The target is an amino acid transport protein.

Target sequence: METADIFLSLLFGCIGFAYFMYGRRRKNIVTRYCGIAMILYPYLASSAWEMLAVGVGLMIVPRFVEL

Starting binder sequence: NPEEKEKLKLEEIITKLKMIAVTIHTLIVIYVAADIIKEYPDNPIIVIIAISIASIVIKKHIKKFKKILKELKEVEKKLEQQ

In silico complex, binder last:
């Protein structure tokens, strides 16, 4: 088990939690679900590079998507 | 060998940080699942999905935690031999 996978999972988990809380307070469903996805997606990713790419993508999504 | 001892001490610290990281991530998952359940208490489908996902994550984190604990014990054993 790689050390990078564990720390990247925590990093994006913390960012995802912040997004979840922010989206909950601002009633922004896109930010909220992006937060949930960041918390959960590390279990689907097969490599640290995949974790990084998907995590950065999820951080960007709320800037371009409005519901 | 002082270089080896210093390397083992760093490995011990990193391993302890890994245990903390898994614990924090588990707590985040539990909190978010509980919050979703509170928001949609009358929808049993959402509740079942939230509990199922949380259970899968917790099982995986327990396996990771046990593996990291074995690594910590090995590093501590090597430090005692120094």
């Amino acid at each position: 088990m790689e050390t990078a996978d564990i720390f990247l999972s925590l990093l994006f988990g913390c960012i995802g939690f912040a997004y979840f809380m922010y989206g909950r307070r601002r009633k922004n469903i896109v930010t909220r679900y992006c937060g949930i996805a960041m918390i959960l997606y590390p279990y689907l990713a097969s490599s640290a590079w995949e974790m990084l790419a998907v995590g950065v993508g999820l951080m960007i999504v709320p800037r371009f998507v409005e519901l | 060998n002082p270089e080896e001892k210093e390397k083992l001490k760093l490995e011990e610290i990193i391993t302890k940080l890994k245990m903390i990281a898994v614990t924090i991530h588990t707590l985040i998952v539990i909190y978010v699942a509980a919050d979703i359940i509170k928001e949609y208490p009358d929808n049993p489908i959402i509740v079942i999905i939230a509990i199922s996902i949380a259970s899968i994550v917790i099982k995986k984190h327990i396996k990771k935690f046990k593996k990291i604990l074995k690594e910590l014990k090995e590093v501590e054993k090597k430090l005692e031999q120094q």

All structures and outcomes described here were predicted by computation, and none has been checked in an experiment.

The first variant combined Tyr40Ala and Lys60Gln in the binder and was predicted to be neutral. Tyr40, in a loop, had only grazed the target's Arg32 and Tyr33, and alanine made no lasting contact. On helix 2, glutamine brushed the target's Tyr43 as lightly as lysine had. Binder Glu39 picked up a salt bridge with target Arg24, but the starting design remained the baseline.

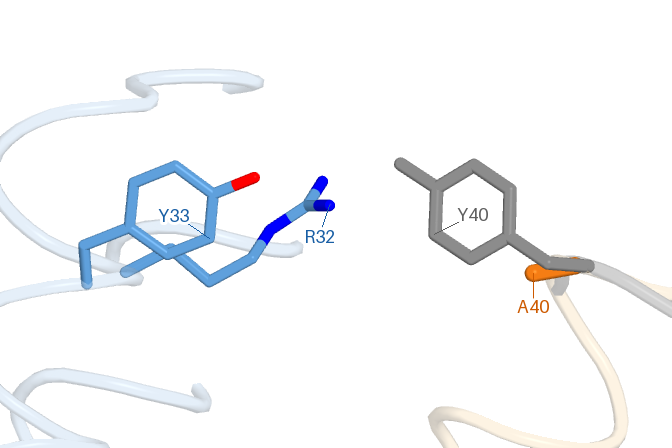
Tyr40Ala beside target Arg32 and Tyr33, with the old side chain in gray, the new one in orange and target residues in blue. Here and below, any dashes link polar atoms that lie close in one sampled model; a bond that most other predictions lack is treated as absent in the text.

Asp35Gly with Glu39Lys, both on helix 1, underperformed in silico and was dropped. Asp35 had rested against the target's Phe20 and formed a salt bridge with its Arg24, while Glu39 had paired with its Arg32. The variant could not be placed reliably on the target, so its contacts are unknown. Removing both negative charges and putting a positive one near the arginines was a plausible cause, although glycine may also have weakened the helix.

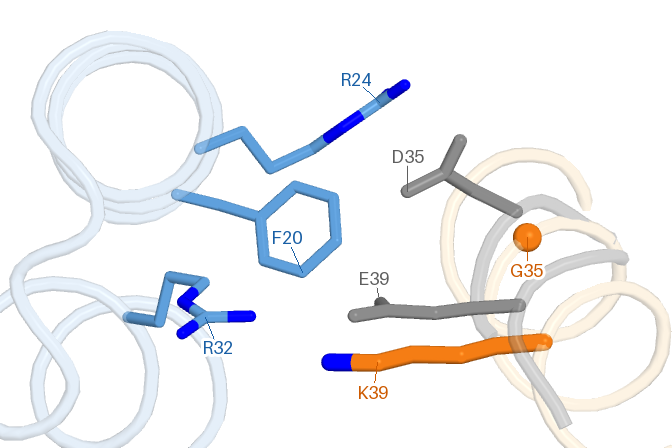
Asp35Gly and Glu39Lys with target Phe20, Arg24 and Arg32.

Ala21Leu and Val57Glu together came out behind in the prediction and were not kept. Ala21 on helix 1 had sat against the target's Phe7 and Leu10, and Val57 on helix 2 against its Tyr43. Again, no dependable model of the complex emerged. Leucine may have been too large for the space, or glutamate too polar for a site against an aromatic ring.

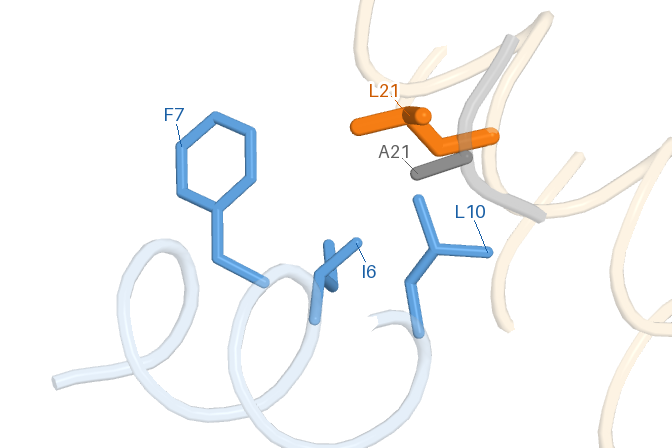
Ala21Leu with target Ile6, Phe7 and Leu10.

Three replacements on helix 1, Ile24Met, Tyr31Leu and Asp35Glu, left the prediction about level, and the baseline stood. Methionine made weaker contact with the target's Leu10 than isoleucine had, while leucine took over the tyrosine's contact with target Phe17. Glutamate kept the contact with target Phe20 and the salt bridge to target Arg24. These conservative changes preserved most of the local chemistry, which probably explains the small effect.

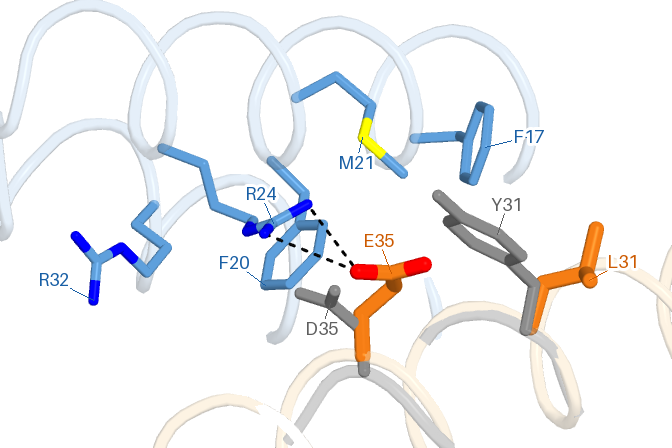
Asp35Glu and Tyr31Leu with target Phe17, Phe20, Met21, Arg24 and Arg32.

Ile68Leu, on helix 2, made no appreciable difference in silico and was set aside. The isoleucine had just reached the target's Ile6, and leucine had no persistent partner on the target. Elsewhere, binder Lys18 gained a hydrogen bond to target Thr3.

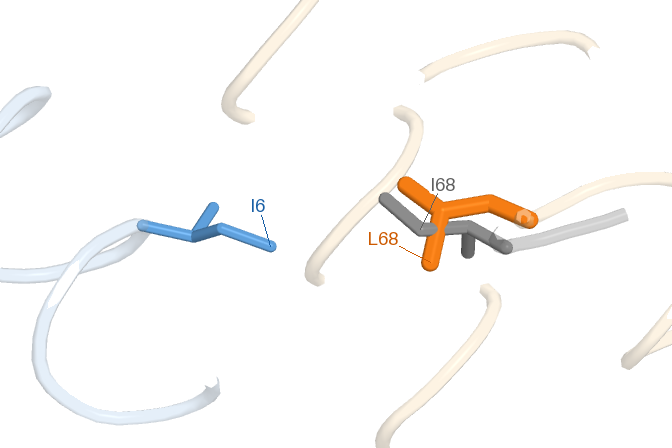
Ile68Leu beside target Ile6.

The variant with Tyr31Ile and Val57Ile was also predicted to be neutral and was not adopted. Ile31 lay against the target's Phe17 and Ile57 against its Tyr43, as their predecessors had. This suggested that position 31 could offer a suitable nonpolar surface without an aromatic ring or a hydroxyl group.

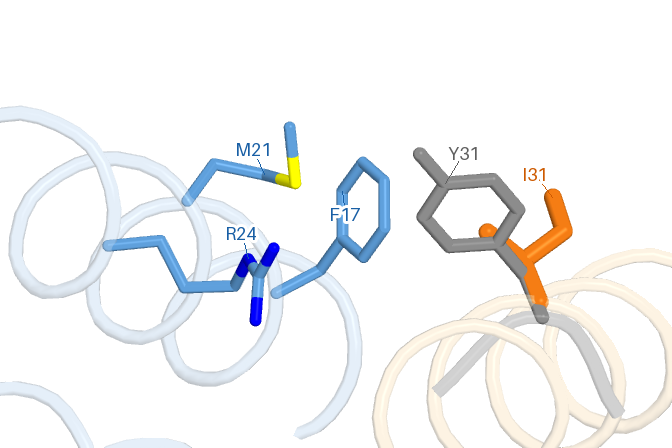
Tyr31Ile with target Phe17, Met21 and Arg24.

Lys67Arg, on helix 2, performed on a par with the baseline in silico and was left out. Lysine had skimmed the target's Met1, whereas arginine formed a salt bridge with its Glu2, and binder Lys64 came to rest against target Ile6. A salt bridge at the edge of an interface competes with water, which may be why this one added little.

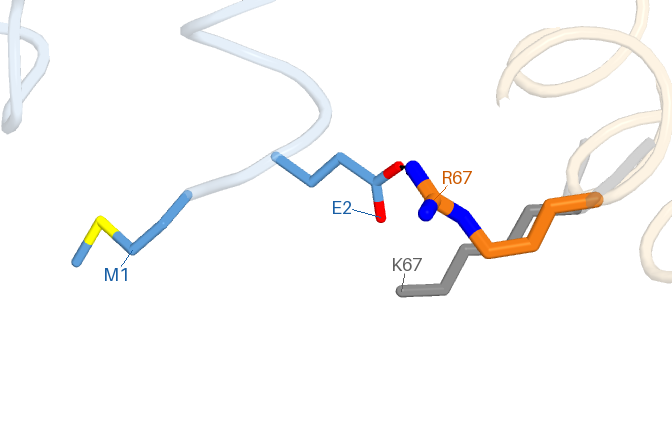
Lys67Arg with target Met1 and Glu2.

Combining Val22Ile, Lys60Glu and Ile68Phe gave no predicted gain or loss, so the baseline was unchanged. The faint contacts of Val22 (helix 1) with target Ile6 and of Lys60 with target Tyr43 disappeared. The larger Phe68 lay against the target's Glu2 and Ile6, and binder Lys67 formed a salt bridge with that same glutamate. Once more, added contact near the target's N-terminus came without an overall benefit.

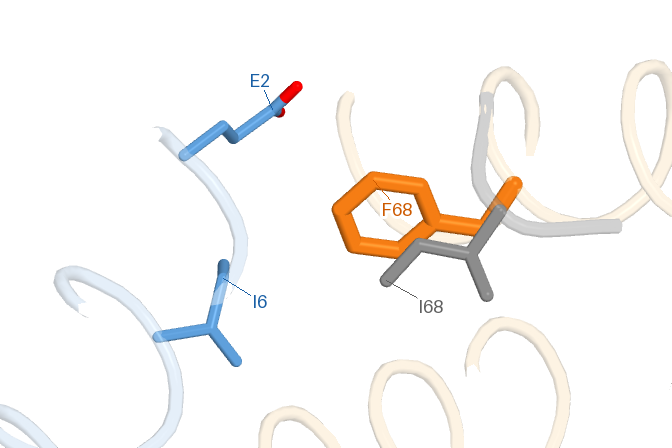
Ile68Phe with target Glu2 and Ile6.

Val57Ala with Lys60Ile, both on helix 2, was predicted to be beneficial and became the baseline. Alanine still met the target's Tyr43, and isoleucine settled against that residue where lysine had made only glancing contact. Binder Val29 also reached Tyr43, while binder His25 gained contact with target Pro42 and binder Ile68 with target Ile6. The pair probably gave the tyrosine a better-fitting nonpolar surround. Glutamine and glutamate at position 60 had made no such firm contact, though the shares of the two replacements could not be separated.

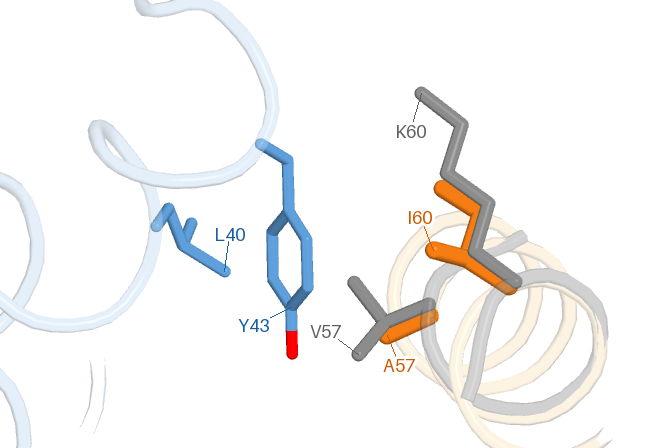
Val57Ala and Lys60Ile with target Leu40 and Tyr43.

Ile28Thr, in the middle of helix 1, outperformed that baseline in silico and was carried forward. Isoleucine had touched the target's Cys14, Phe17 and Ile39, and the smaller, more polar threonine kept only the phenylalanine and isoleucine contacts. No new interaction appeared, so the contacts did not explain the gain.

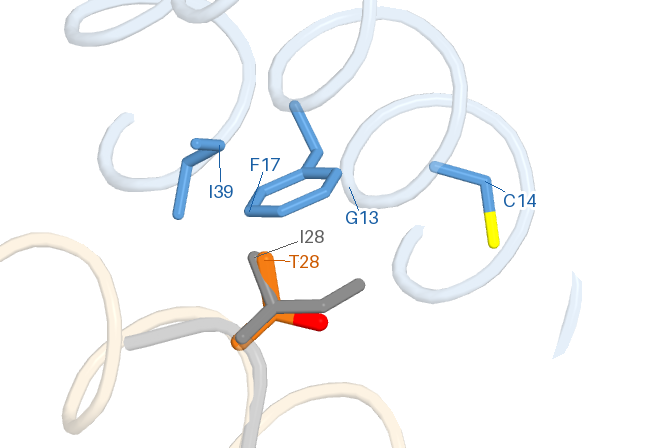
Ile28Thr with target Gly13, Cys14, Phe17 and Ile39.

For Tyr40His with Glu76Arg, the predicted effect was neutral, and neither was retained. Histidine lost the loop tyrosine's marginal contact with the target's Arg32. Position 76, on helix 2, stayed clear of the target with either charge, so little changed at the interface.

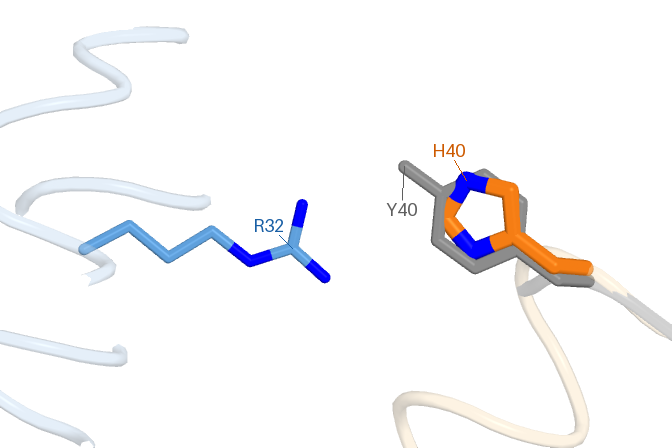
Tyr40His beside target Arg32.

A variant carrying Thr28Ile, Tyr31Val and Ile68Leu came out ahead in the prediction and took over as the baseline. The return to isoleucine restored contact with the target's Cys14, alongside its Phe17 and Ile39. Valine maintained the contact of position 31 with target Phe17, Leu68 lightly touched target Met1 and Ile6, and binder Lys18 gained a hydrogen bond to target Thr3. No single replacement could be credited. Threonine had earlier beaten isoleucine at position 28, and Ile68Leu alone had been neutral, so the benefit may have depended on Val31 or on the combination.

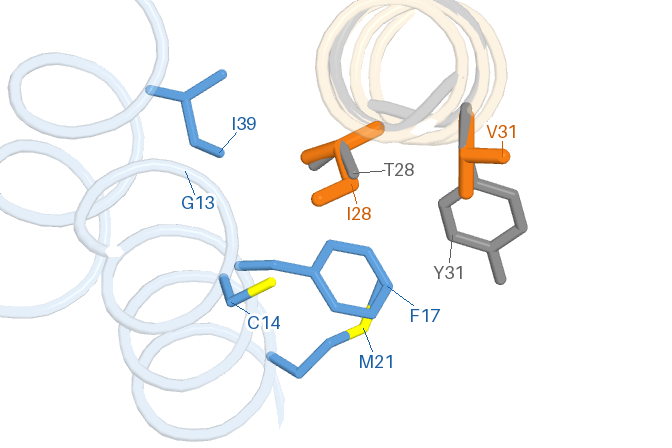
Thr28Ile and Tyr31Val with target Gly13, Cys14, Phe17, Met21 and Ile39.

Val22Ile plus Asp35Leu was predicted to be beneficial, and both entered the baseline. Isoleucine lay against the target's Ile6 much as valine had. Leucine gave up the aspartate's salt bridge but stayed against target Phe20 and Arg24, and binder Tyr40 gained a hydrogen bond to target Arg32. Leucine may have suited the aromatic ring and the aliphatic stem of the arginine, while binder Glu39 could supply the countercharge. Neither replacement was tested alone.

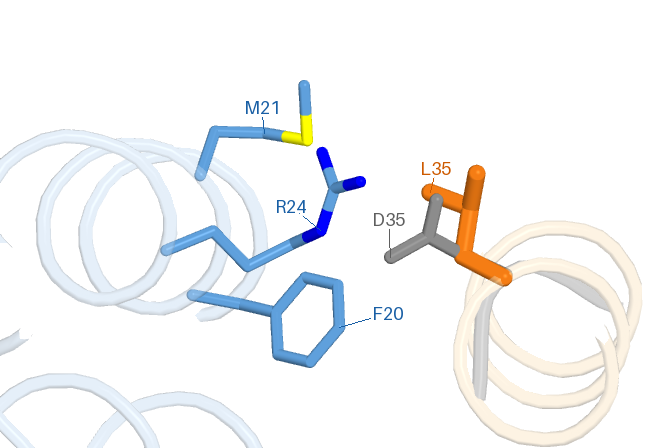
Asp35Leu with target Phe20, Met21 and Arg24.

Leu17Tyr, Lys18Arg and His25Phe, all on helix 1, were together predicted to be strongly deleterious and were discarded. Leu17 had contacted the target's Phe7, and Lys18 had lain along its Thr3, Ile6 and Phe7 while hydrogen bonding to the threonine. His25 had sat against target Pro42 and Tyr43, with a hydrogen bond to the backbone of target Ile39. The variant's position on the target was too uncertain to read contacts from. Phenylalanine cannot make the histidine's hydrogen bond, but crowding by any of the larger side chains could also have been responsible.

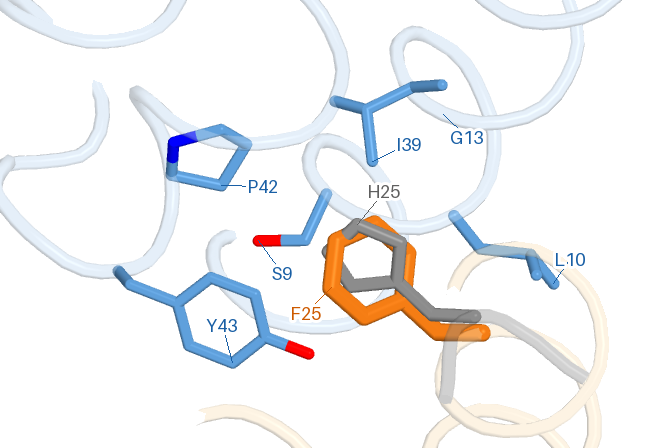
His25Phe with target Ser9, Leu10, Gly13, Ile39, Pro42 and Tyr43.

With Leu17Phe and Glu39Leu, the design fell far behind in the prediction, and the baseline held. The new phenylalanine still met the target's Phe7. Leu39, however, only grazed target Arg32, where glutamate had formed salt bridges with both Arg24 and Arg32. Binder His25 shifted from target Pro42 toward Ser9, and binder Val29 lost target Leu40 and Tyr43, although binder Val32 and Ile36 found new contacts. Leaving the arginines without an acidic partner was a likely cause, though the larger residue at position 17 may have contributed.

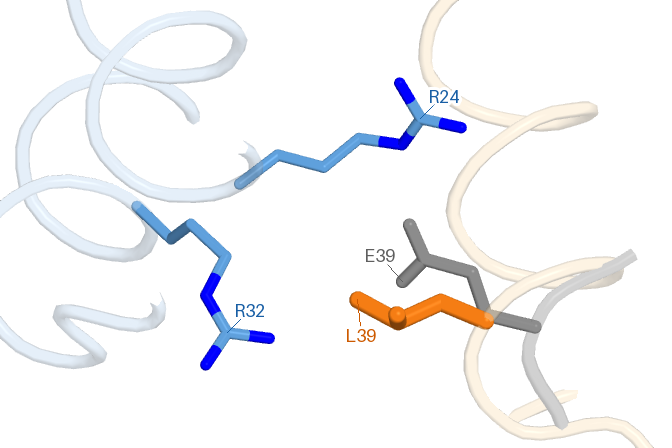
Glu39Leu with target Arg24 and Arg32.

Ile14Arg, on helix 1, underperformed by a wide margin in silico and was rejected. Arginine made fuller contact with the target's Thr3 than isoleucine had, while farther along the helix binder Leu35 lost contact with target Arg24. The local contacts did not account for so large a drop. The isoleucine may have helped to hold the binder's shape or its seating on the target.

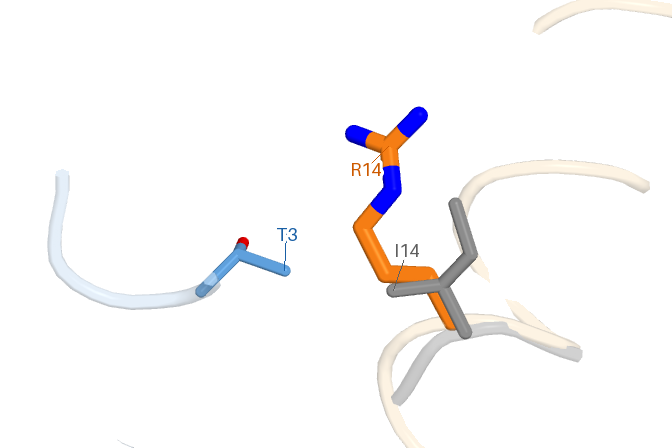
Ile14Arg beside target Thr3.

The prediction for Ile28Val with Leu35Arg was strongly deleterious, and the pair was not kept. Valine retained the target's Phe17 and Ile39 but lost its Cys14. Arg35 still lay against target Phe20 and Arg24, now with its positive charge close to that of the target arginine. Binder His25 traded target Pro42 for Ser9, binder Val29 lost target Leu40 and Tyr43, and binder His61 gained a hydrogen bond to that tyrosine. Charge repulsion seemed the likelier cause, since threonine at position 28 had given up the cysteine contact without penalty.

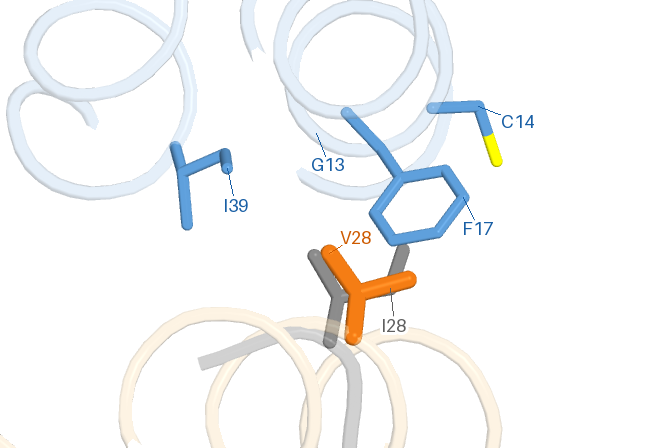
Ile28Val with target Gly13, Cys14, Phe17 and Ile39.

Ile14Met came out far behind the baseline in the prediction and was dropped. Methionine reached the target's Phe7, whereas isoleucine had only skirted its Thr3. Binder His25 gained contact with target Ser9 and binder His61 a hydrogen bond to target Tyr43, but binder Val29 lost target Leu40 and binder Leu35 lost target Arg24. Since both a charged and a nonpolar replacement had failed here, the compact, branched shape of isoleucine may have mattered, with longer side chains shifting the helix on the target.

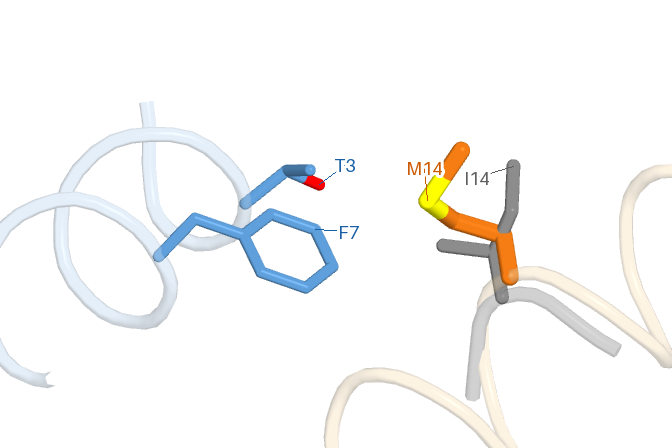
Ile14Met with target Thr3 and Phe7.

Leu17Arg with Leu35Asp underperformed heavily in silico, leaving the baseline in place. Arginine remained against the target's Phe7, and aspartate recovered the salt bridge to target Arg24 while still touching target Phe20. Binder Val29 lost target Leu40 and binder Tyr40 lost its hydrogen bond to target Arg32, while binder His25 gained target Ser9 and binder His61 bonded to target Tyr43. Earlier baselines had tolerated Asp35, so a long, charged residue against Phe7 was a reasonable suspect, though the reversion may also have cost something.

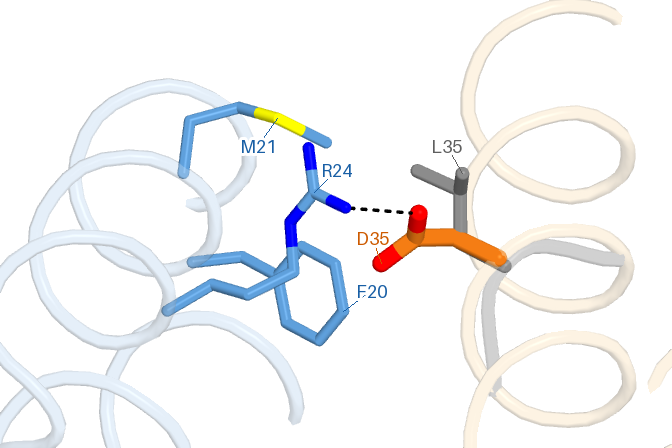
Leu35Asp with target Phe20, Met21 and Arg24.

The best design overall was the baseline established by Val22Ile and Asp35Leu. It also differed from the start by Tyr31Val, Val57Ala, Lys60Ile and Ile68Leu. It far outperformed the starting design in silico, and its interface was predicted with confidence.

Final binder sequence: NPEEKEKLKLEEIITKLKMIAITIHTLIVIVVAALIIKEYPDNPIIVIIAISIASIAIKIHIKKFKKLLKELKEVEKKLEQQ

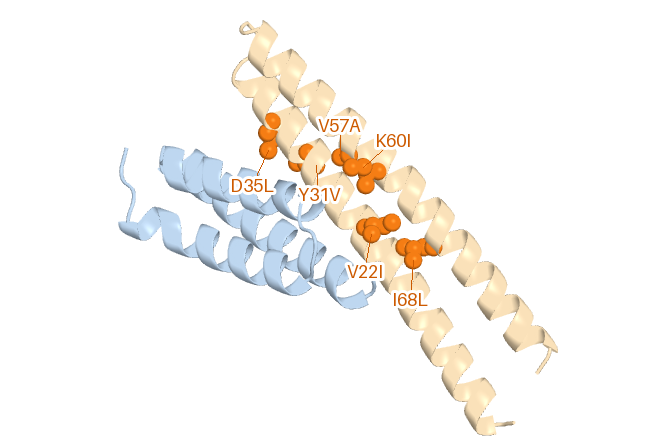
The final complex, with the target in pale blue, the binder in pale orange and the side chains that differ from the start as orange spheres.

For this target, the predictions favored a largely nonpolar face on binder helix 1. Leu17, Ala21, Ile22 and Ile24 covered the target's Ile6, Phe7 and Leu10, while binder Ile28, Val31, Val32, Leu35 and Ile36 covered its Phe17 and Phe20. Position 31 accepted several hydrophobic side chains, and position 28 also did well with threonine. Around the target's Leu40 and Tyr43, the favored binder residues were Val29 and Ile53, together with a small Ala57 paired with a hydrophobic Ile60.

The best design also kept a few well-placed polar groups. Binder Lys18 hydrogen bonded to target Thr3, and binder His25 to the backbone of target Ile39. An acidic residue at binder position 39 served the target's Arg24 and Arg32, with binder Tyr40 adding a hydrogen bond to the latter.

The predictions argued most directly against replacing binder Ile14 with a longer side chain. From variants with several replacements, they also cautioned against losing Glu39 or His25, placing positive charge at position 35 or 39, enlarging Leu17 or Ala21, and putting an acid at position 57. Extra contacts between binder positions 67 or 68 and the target's N-terminus brought no evident predicted benefit.